# Refining a minibinder against 8-oxo-dGTP diphosphatase

The target is 8-oxo-dGTP diphosphatase from Budviciaceae.

Target sequence: MNNDILNLFIQRFQLRALPEPLSGRQTRQAAVLIPIVRKENPSILLTRRSSSLRHHPGQIAFPGGAADISDLSLSTTALREANEEIGLNPKDVSILGQLSPQDSISGYRVTPIIGLLPSGLQFKQNSDEVDSLFEVPLTHILRLQNYRTLSVYRRGKESNIYAVPYEEHFIWGLTASILRQLAIQTEFPA

Starting binder: DKLDEALLEFVESILKQYIKENGPKSSFELFEKFVKEMFERLGSSNYPEIEEKVPELWKKVKEEFQ

A model of the two together, with the target as the first chain:
Amino acid sequence: MNNDILNLFIQRFQLRALPEPLSGRQTRQAAVLIPIVRKENPSILLTRRSSSLRHHPGQIAFPGGAADISDLSLSTTALREANEEIGLNPKDVSILGQLSPQDSISGYRVTPIIGLLPSGLQFKQNSDEVDSLFEVPLTHILRLQNYRTLSVYRRGKESNIYAVPYEEHFIWGLTASILRQLAIQTEFPA
Amino acid sequence: DKLDEALLEFVESILKQYIKENGPKSSFELFEKFVKEMFERLGSSNYPEIEEKVPELWKKVKEEFQ
Repeated sequence: MNNDILNLFIQRFQLRALPEPLSGRQTRQAAVLIPIVRKENPSILLTRRSSSLRHHPGQIAFPGGAADISDLSLSTTALREANEEIGLNPKDVSILGQLSPQDSISGYRVTPIIGLLPSGLQFKQNSDEVDSLFEVPLTHILRLQNYRTLSVYRRGKESNIYAVPYEEHFIWGLTASILRQLAIQTEFPA
Repeated sequence: DKLDEALLEFVESILKQYIKENGPKSSFELFEKFVKEMFERLGSSNYPEIEEKVPELWKKVKEEFQ
């Protein structure tokens, strides 16, 4: 019997329609790469941002950044930024698809791009942007029971804050929200 | 402040999961940094008044797993 977690994930991701995307024009677009490593126990690769950065120092994030006017697509944005930040060669990435965008506190509409990577790649961190890399098992990410949710009401608005801790890593905020969105999209069986 | 109380309950639930999963490898310094970051990003001006509660919360939850 084939117990390929990654194949089941791909099948379930492809079977469900994405939620209706945010409407309207956005002049401040960004993309992030959700890098899924192909191996027996597949994982998601995350970065810890450099402590020397002006914005969000030390935070856990996907590789990614703002769209450049020269980018042909948001997939191009995600791959270009991942190459700059961790030396990931775009030719090693198989794009599976994307999730519906989420708007960041910083005013960007962030589109998550899902990419599949072979195992064993050598990454070259840009120490000006990235302090470290780490992997989280896909099965941990896909279990909604691993998420903690807080609803906050501020100035007439309600918003949700998510966290999905793993080992020494406190993954929260937009990163956790995107990961949770992936879990919902697949409804991965227990 | 009700927001601060809700945030403290939230980080407590995260701490319980963290300590349960990590045991002796749990780091107070990493947890404290996470709490400070969360309060700062969510705009709480009361973190200095809450700062002393973080070690108390840590101790409380650690004792549950002894």

All structures and binding outcomes here are computed, not measured, and reflect how a structure prediction model judges the interface.

## Trial 1: I14E/R41Q

Binder I14 rests against target R148, A163, P165 and F170, while binder R41 hydrogen-bonds to target Q59 and lies against W172. How does I14E/R41Q compare with the starting design?

Predicted binding is much weaker, and the variant cannot be placed reliably. A charged glutamate probably suits the largely nonpolar patch around position 14 poorly, though R41Q may contribute. The starting design remains the current lead.

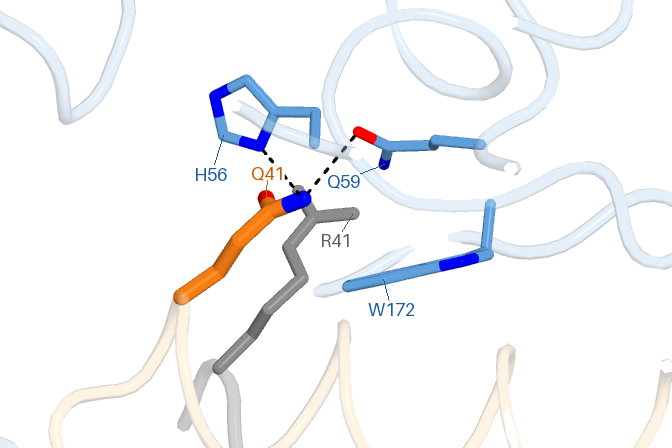
R41Q near target H56, Q59 and W172, with the old side chain gray, the new one orange and target residues blue. The close-ups each come from a single predicted structure, whose polar contacts are dashed; some don't hold up in repeat predictions, and the text doesn't count them.

## Trial 2: Q17M/L30K/F34Y

Binder Q17 hydrogen-bonds to target R148 and touches P165. Binder L30 meets target E168, and binder F34 sits against target F170 and W172. What follows from Q17M/L30K/F34Y?

This variant is expected to be a much weaker binder, with no dependable pose. Tyrosine's hydroxyl may be unwelcome beside the target's aromatic rings, but any of the swaps could be responsible.

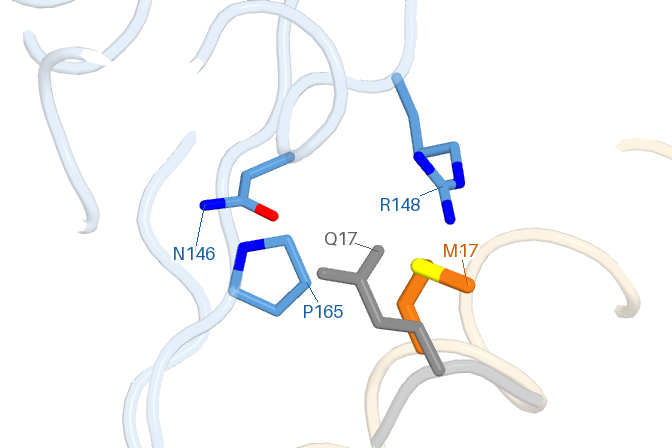
Q17M overlaid on the earlier pose, with target N146, R148 and P165.

## Trial 3: Q17M/Y18F

Binder Q17 contacts target R148 and P165, and neighboring Y18 leans on target E167 and F170. What if Q17M/Y18F makes both less polar?

Predicted binding is far weaker, and the binder's position is uncertain. Q17M is a suspect because it recurs from trial 2, but it is never tested alone, and losing the Y18 hydroxyl could also matter.

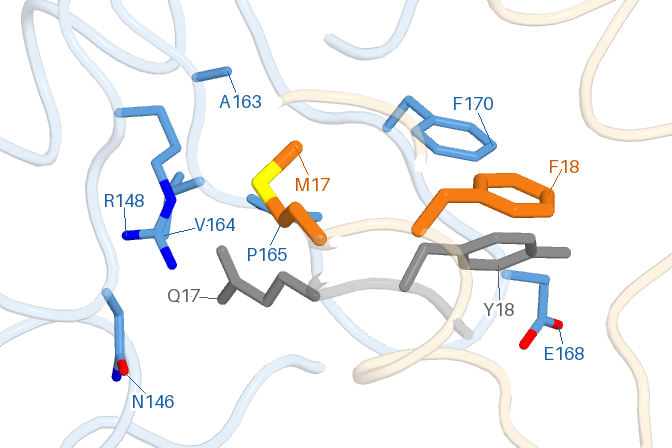
Q17M/Y18F overlaid on the earlier pose, with target residues including R148, P165 and F170.

## Trial 4: F10S/E37S

Binder F10 covers target R148, T149, L150 and I161. Binder E37 hydrogen-bonds to target Q59 and touches W172. How do two serines fare?

The result is expected to be a much weaker binder. It adopts a different pose, with S10 against target F170 and the backbone of S37 hydrogen-bonded to target R148. Losing the broad phenyl ring plausibly removes an anchor, although E37S shares the suspicion.

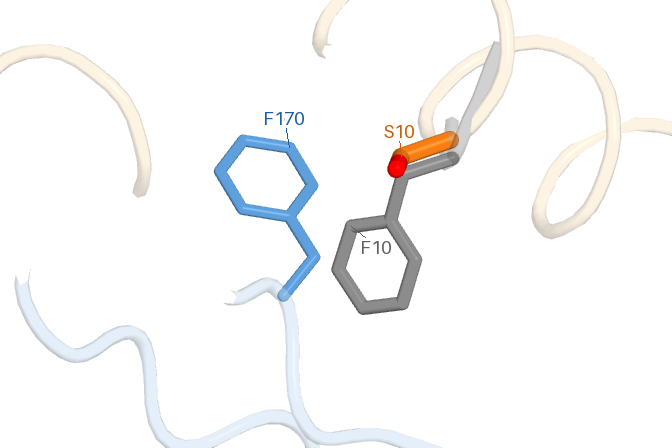
F10S beside target F170, with the old binder overlaid on the variant's pose.

## Trial 5: M38L/R41L

Binder M38 and R41 both touch target W172, and R41 also hydrogen-bonds to target Q59. What does leucine do at both positions?

Predicted binding is essentially unchanged, so the current lead stays. Both leucines reach target I161 and W172, and L41 also meets I105. Binder Q17, E21 and N22 gain hydrogen bonds to the target backbone, while the Q59 bond goes, binder L7 leaves target L150 and binder F10 leaves I161. Gains and losses may cancel, and the R41 bond appears dispensable here.

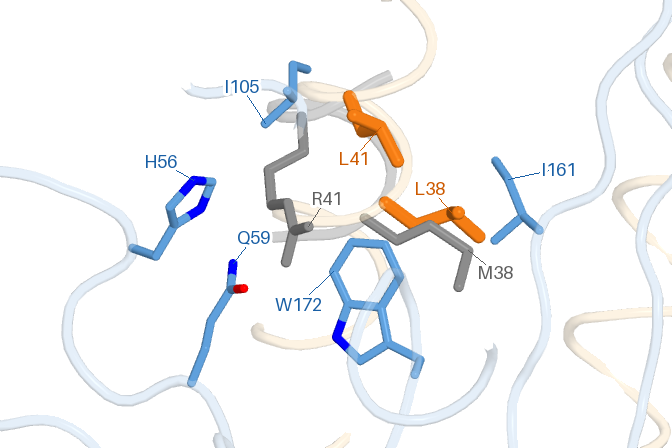
M38L/R41L among target H56, Q59, I105, I161 and W172.

## Trial 6: L7I/E21Q

Binder L7 lies against target L150, while binder E21 only grazes target H140 and P165. What comes of L7I/E21Q?

This design is expected to be a stronger binder and becomes the current lead. I7 only brushes target L150, Q21 adds faint contact with target Y166 and E167, and binder F10 loses target I161. These contacts do not explain the gain well. Removing a negative charge near target E167 may help, but neither swap is isolated.

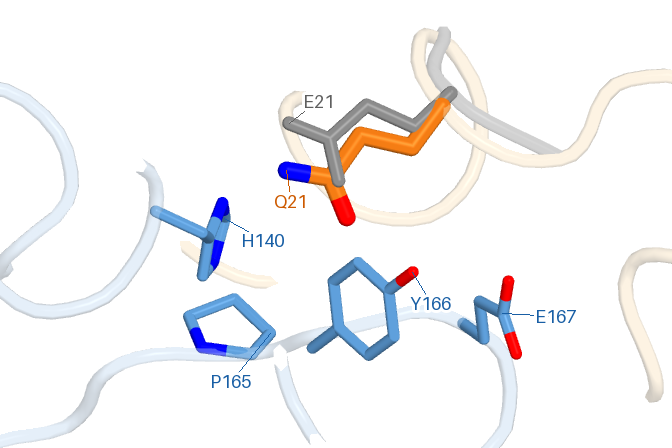
E21Q near target H140, P165, Y166 and E167.

## Trial 7: F10E/E37L

In the current lead, binder F10 spans target R148, T149, L150 and A163, and binder E37 touches target W172. What is the effect of F10E/E37L?

Predicted binding is much weaker, and no trustworthy pose emerges. Glutamate could in principle pair with target R148, but it probably cannot replace the ring's nonpolar surface. The effect of E37L cannot be separated out.

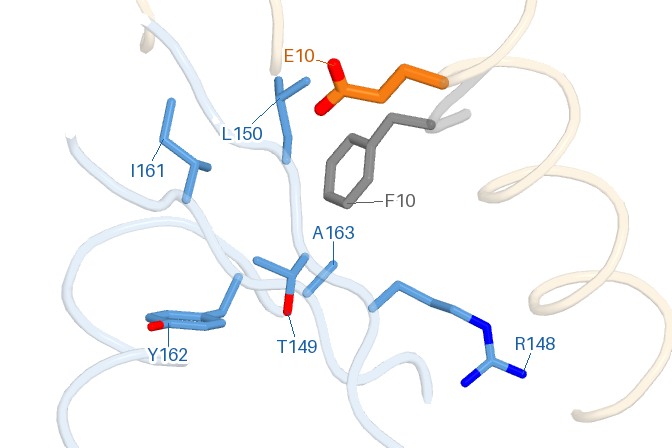
F10E overlaid on the earlier pose, with target residues including R148, T149, L150 and A163.

## Trial 8: A6I/E37W

Binder A6 is just within reach of target L150, and binder E37 lies against target W172. How do the larger side chains of A6I/E37W fare?

The variant is expected to be a far weaker binder and has no reliable placement. Either addition might crowd the interface, or position 37 may need its polar end.

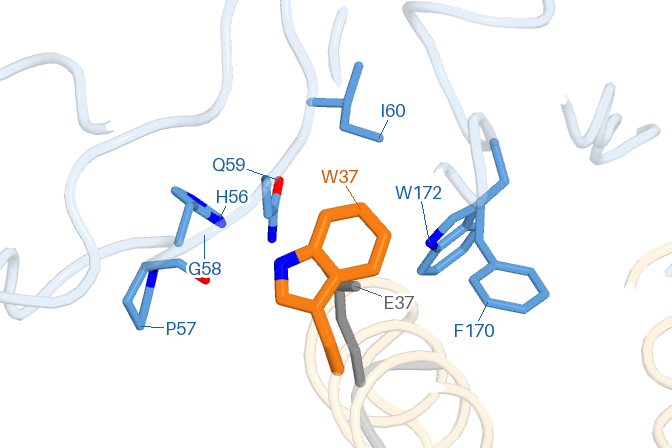
E37W overlaid on the earlier pose, with target residues including H56, Q59, F170 and W172.

## Trial 9: Y18D/M38F

Binder Y18 contacts target F170, and binder M38 contacts target W172. What happens with Y18D/M38F?

Predicted binding is much weaker. D18 still touches target F170 and F38 reaches target L150, I161 and W172, while binder R41 loses target Q59. Aspartate is probably a poor partner for an aromatic ring, especially near acidic target E167, and F38 may be too bulky despite its wider reach.

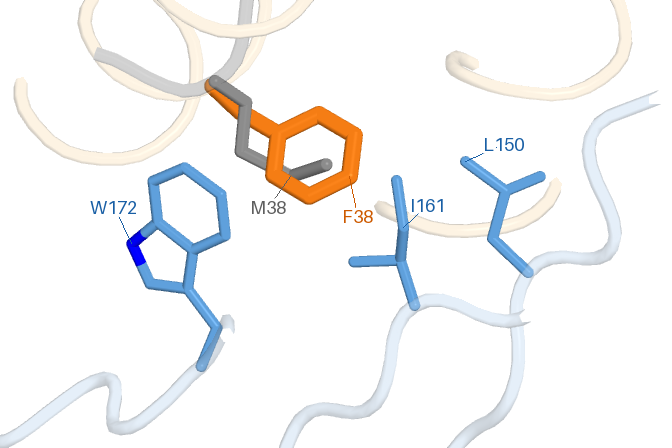
M38F beside target L150, I161 and W172.

## Trial 10: Q17G/Q21L/F34M

Binder Q17 touches target P165 and hydrogen-bonds to R148 and the N146 backbone. Binder Q21 skims target H140 and P165 through E167, and binder F34 meets target F170 and W172. Where does Q17G/Q21L/F34M land?

It is expected to be a much weaker binder, with an unresolved pose. Glycine removes a side chain and tends to destabilize helices, while methionine gives up the ring at 34. Either could matter, as could Q21L.

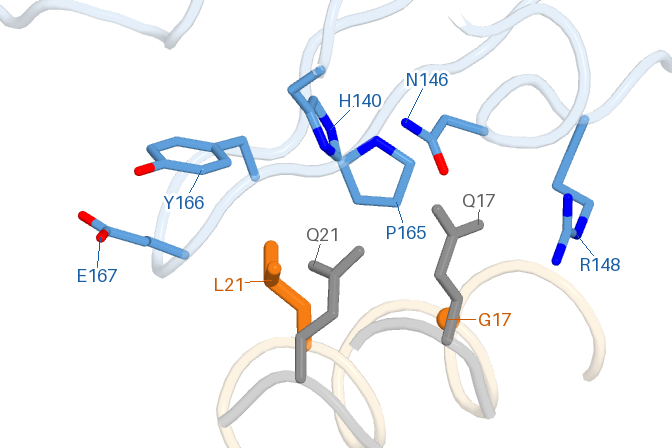
Q17G/Q21L overlaid on the earlier pose, with target residues including N146, R148, P165 and E167.

## Trial 11: F10T/N22Y

Binder F10 lies across target R148 through L150 and A163, and binder N22 hydrogen-bonds to the backbone of target E167. What does F10T/N22Y bring?

Predicted binding is far weaker, with no clear pose. Like serine and glutamate, threonine probably covers too little of this surface, though N22Y may add to the loss.

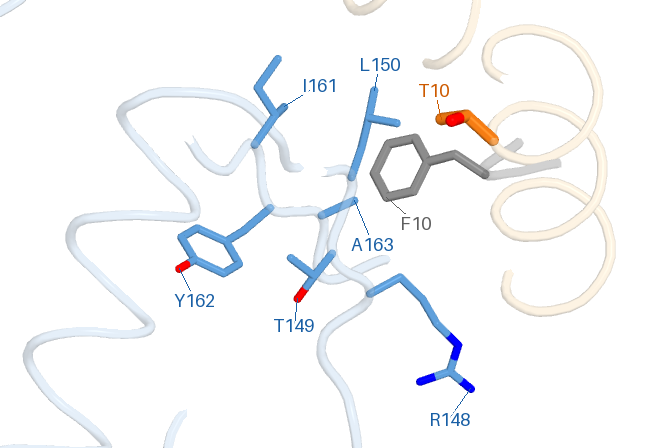
F10T overlaid on the earlier pose, with target residues including R148, T149, L150 and A163.

## Trial 12: S13Y/F34E

Binder S13 makes marginal contact with target R148, and binder F34 nestles against target F170 and W172. How does S13Y/F34E perform?

A much weaker binder is expected, and its placement is unreliable. A charge against those aromatic rings is the likelier problem, although tyrosine could be too large at 13.

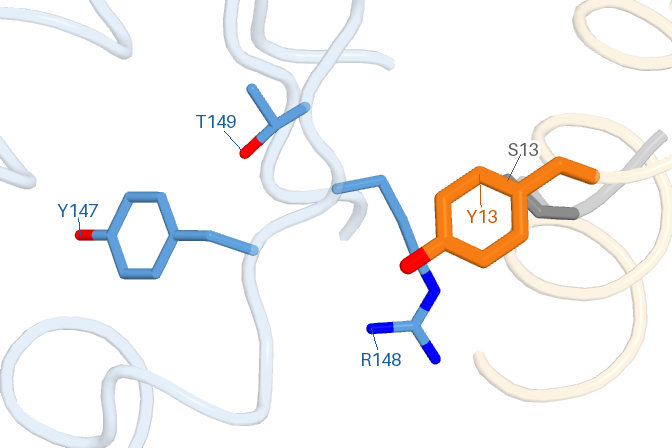
S13Y overlaid on the earlier pose, with target Y147, R148 and T149.

## Trial 13: F34Y/E37G

Binder F34 and E37 both touch target W172, and F34 also meets F170. What results from F34Y/E37G?

Predicted binding is again much weaker, without a credible pose. The recurrence of F34Y suggests that even an added hydroxyl fits poorly, but glycine at 37 could also loosen the second helix.

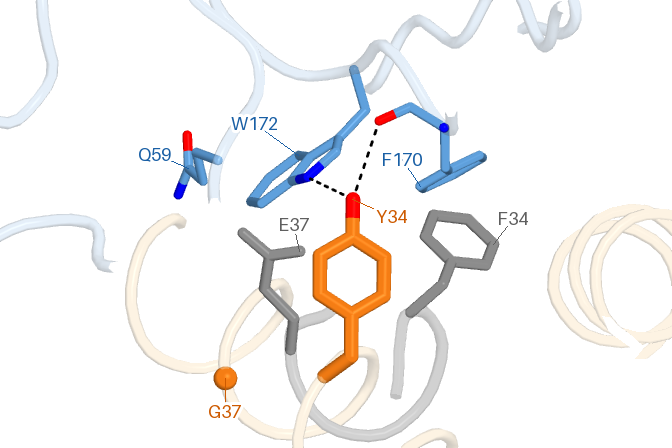
F34Y/E37G with target Q59, F170 and W172.

## Trial 14: L30P/M38V

Binder L30 touches target E168, and binder M38 touches target W172. What do proline and valine do in this helix?

Predicted binding is stronger, making this the current lead. P30 keeps target E168 and adds F170, V38 retains W172, and binder E37 gains a hydrogen bond to W172. Binder N22 loses its backbone bond to target E167, and binder K33 approaches the likewise positive target R48. Proline often disrupts helices, but together these compact side chains may seat this one better.

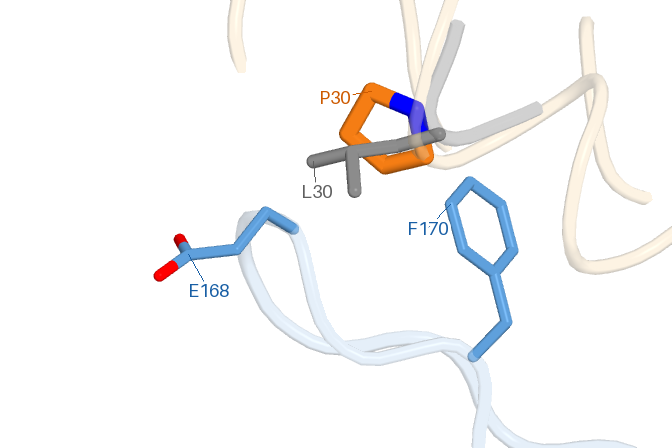
L30P beside target E168 and F170.

## Trial 15: S13E/I14T/Q17L

Binder S13 grazes target R148, and binder I14 contacts target R148, A163, P165 and F170. Binder Q17 touches target P165 and hydrogen-bonds to the N146 backbone. What does S13E/I14T/Q17L do?

It is expected to be a stronger binder and becomes the current lead. E13 now rests against target R148, while T14 releases R148 but keeps its other partners. L17 gives up the hydrogen bond and lies against target N146, R148 and P165. Binder F10 gains target Y162, and binder F34 gains A163. Charge attraction at 13 and a closer fit may both help, though no swap can take sole credit.

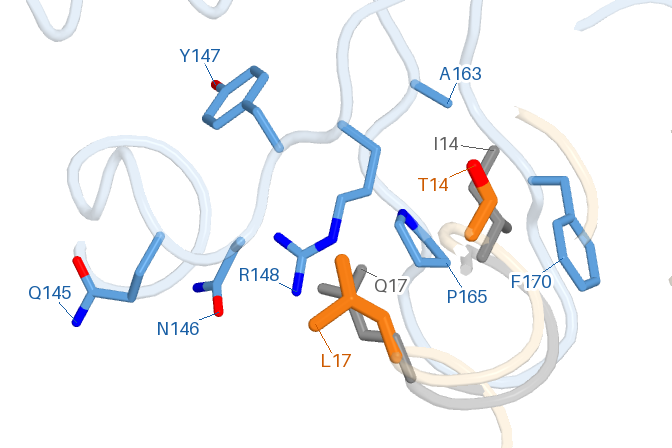
I14T/Q17L with target residues including N146, R148, A163, P165 and F170.

## What the predictions favor

The best design comes from trial 15 and carries L7I/S13E/I14T/Q17L/E21Q/L30P/M38V. It has a confidently modelled interface and is expected to be a much stronger binder than the start.

Final binder: DKLDEAILEFVEETLKLYIKQNGPKSSFEPFEKFVKEVFERLGSSNYPEIEEKVPELWKKVKEEFQ

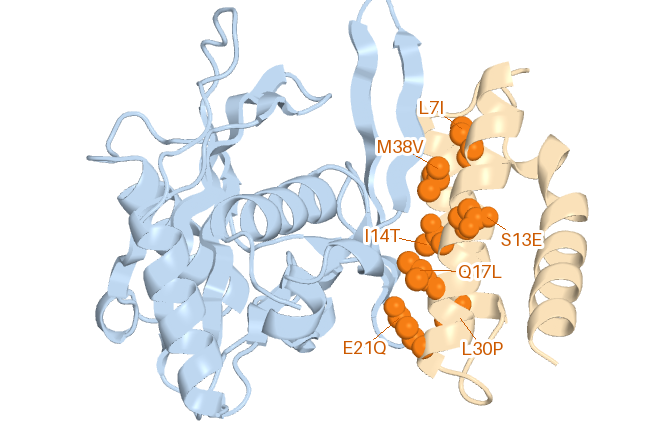
The final complex, with the target pale blue, the binder pale orange and side chains that differ from the start as orange spheres.

Because the swaps come in groups, preferences at single positions are inferences. The predictions favor phenylalanine at binder 10, across target R148 through L150, and at binder 34, against target F170 and W172. They also favor keeping binder Y18 against target F170 and E37 against target W172.

Around these, the favored binder has compact, uncharged side chains at 14, 30 and 38, leucine at 17 beside target P165, glutamate at 13 beside target R148, and neutral glutamine at 21 near target E167. Binder 41 tolerates arginine or leucine, and the hydrogen bonds from 17, 22 and 41 appear expendable.

The predictions argue against acidic side chains at binder 10, 14, 18 and 34, small ones at 10, glycine at 17 or 37, and bulky rings at 37 or 38. Even tyrosine at 34 and methionine at 17 appear only in variants with much weaker predicted binding.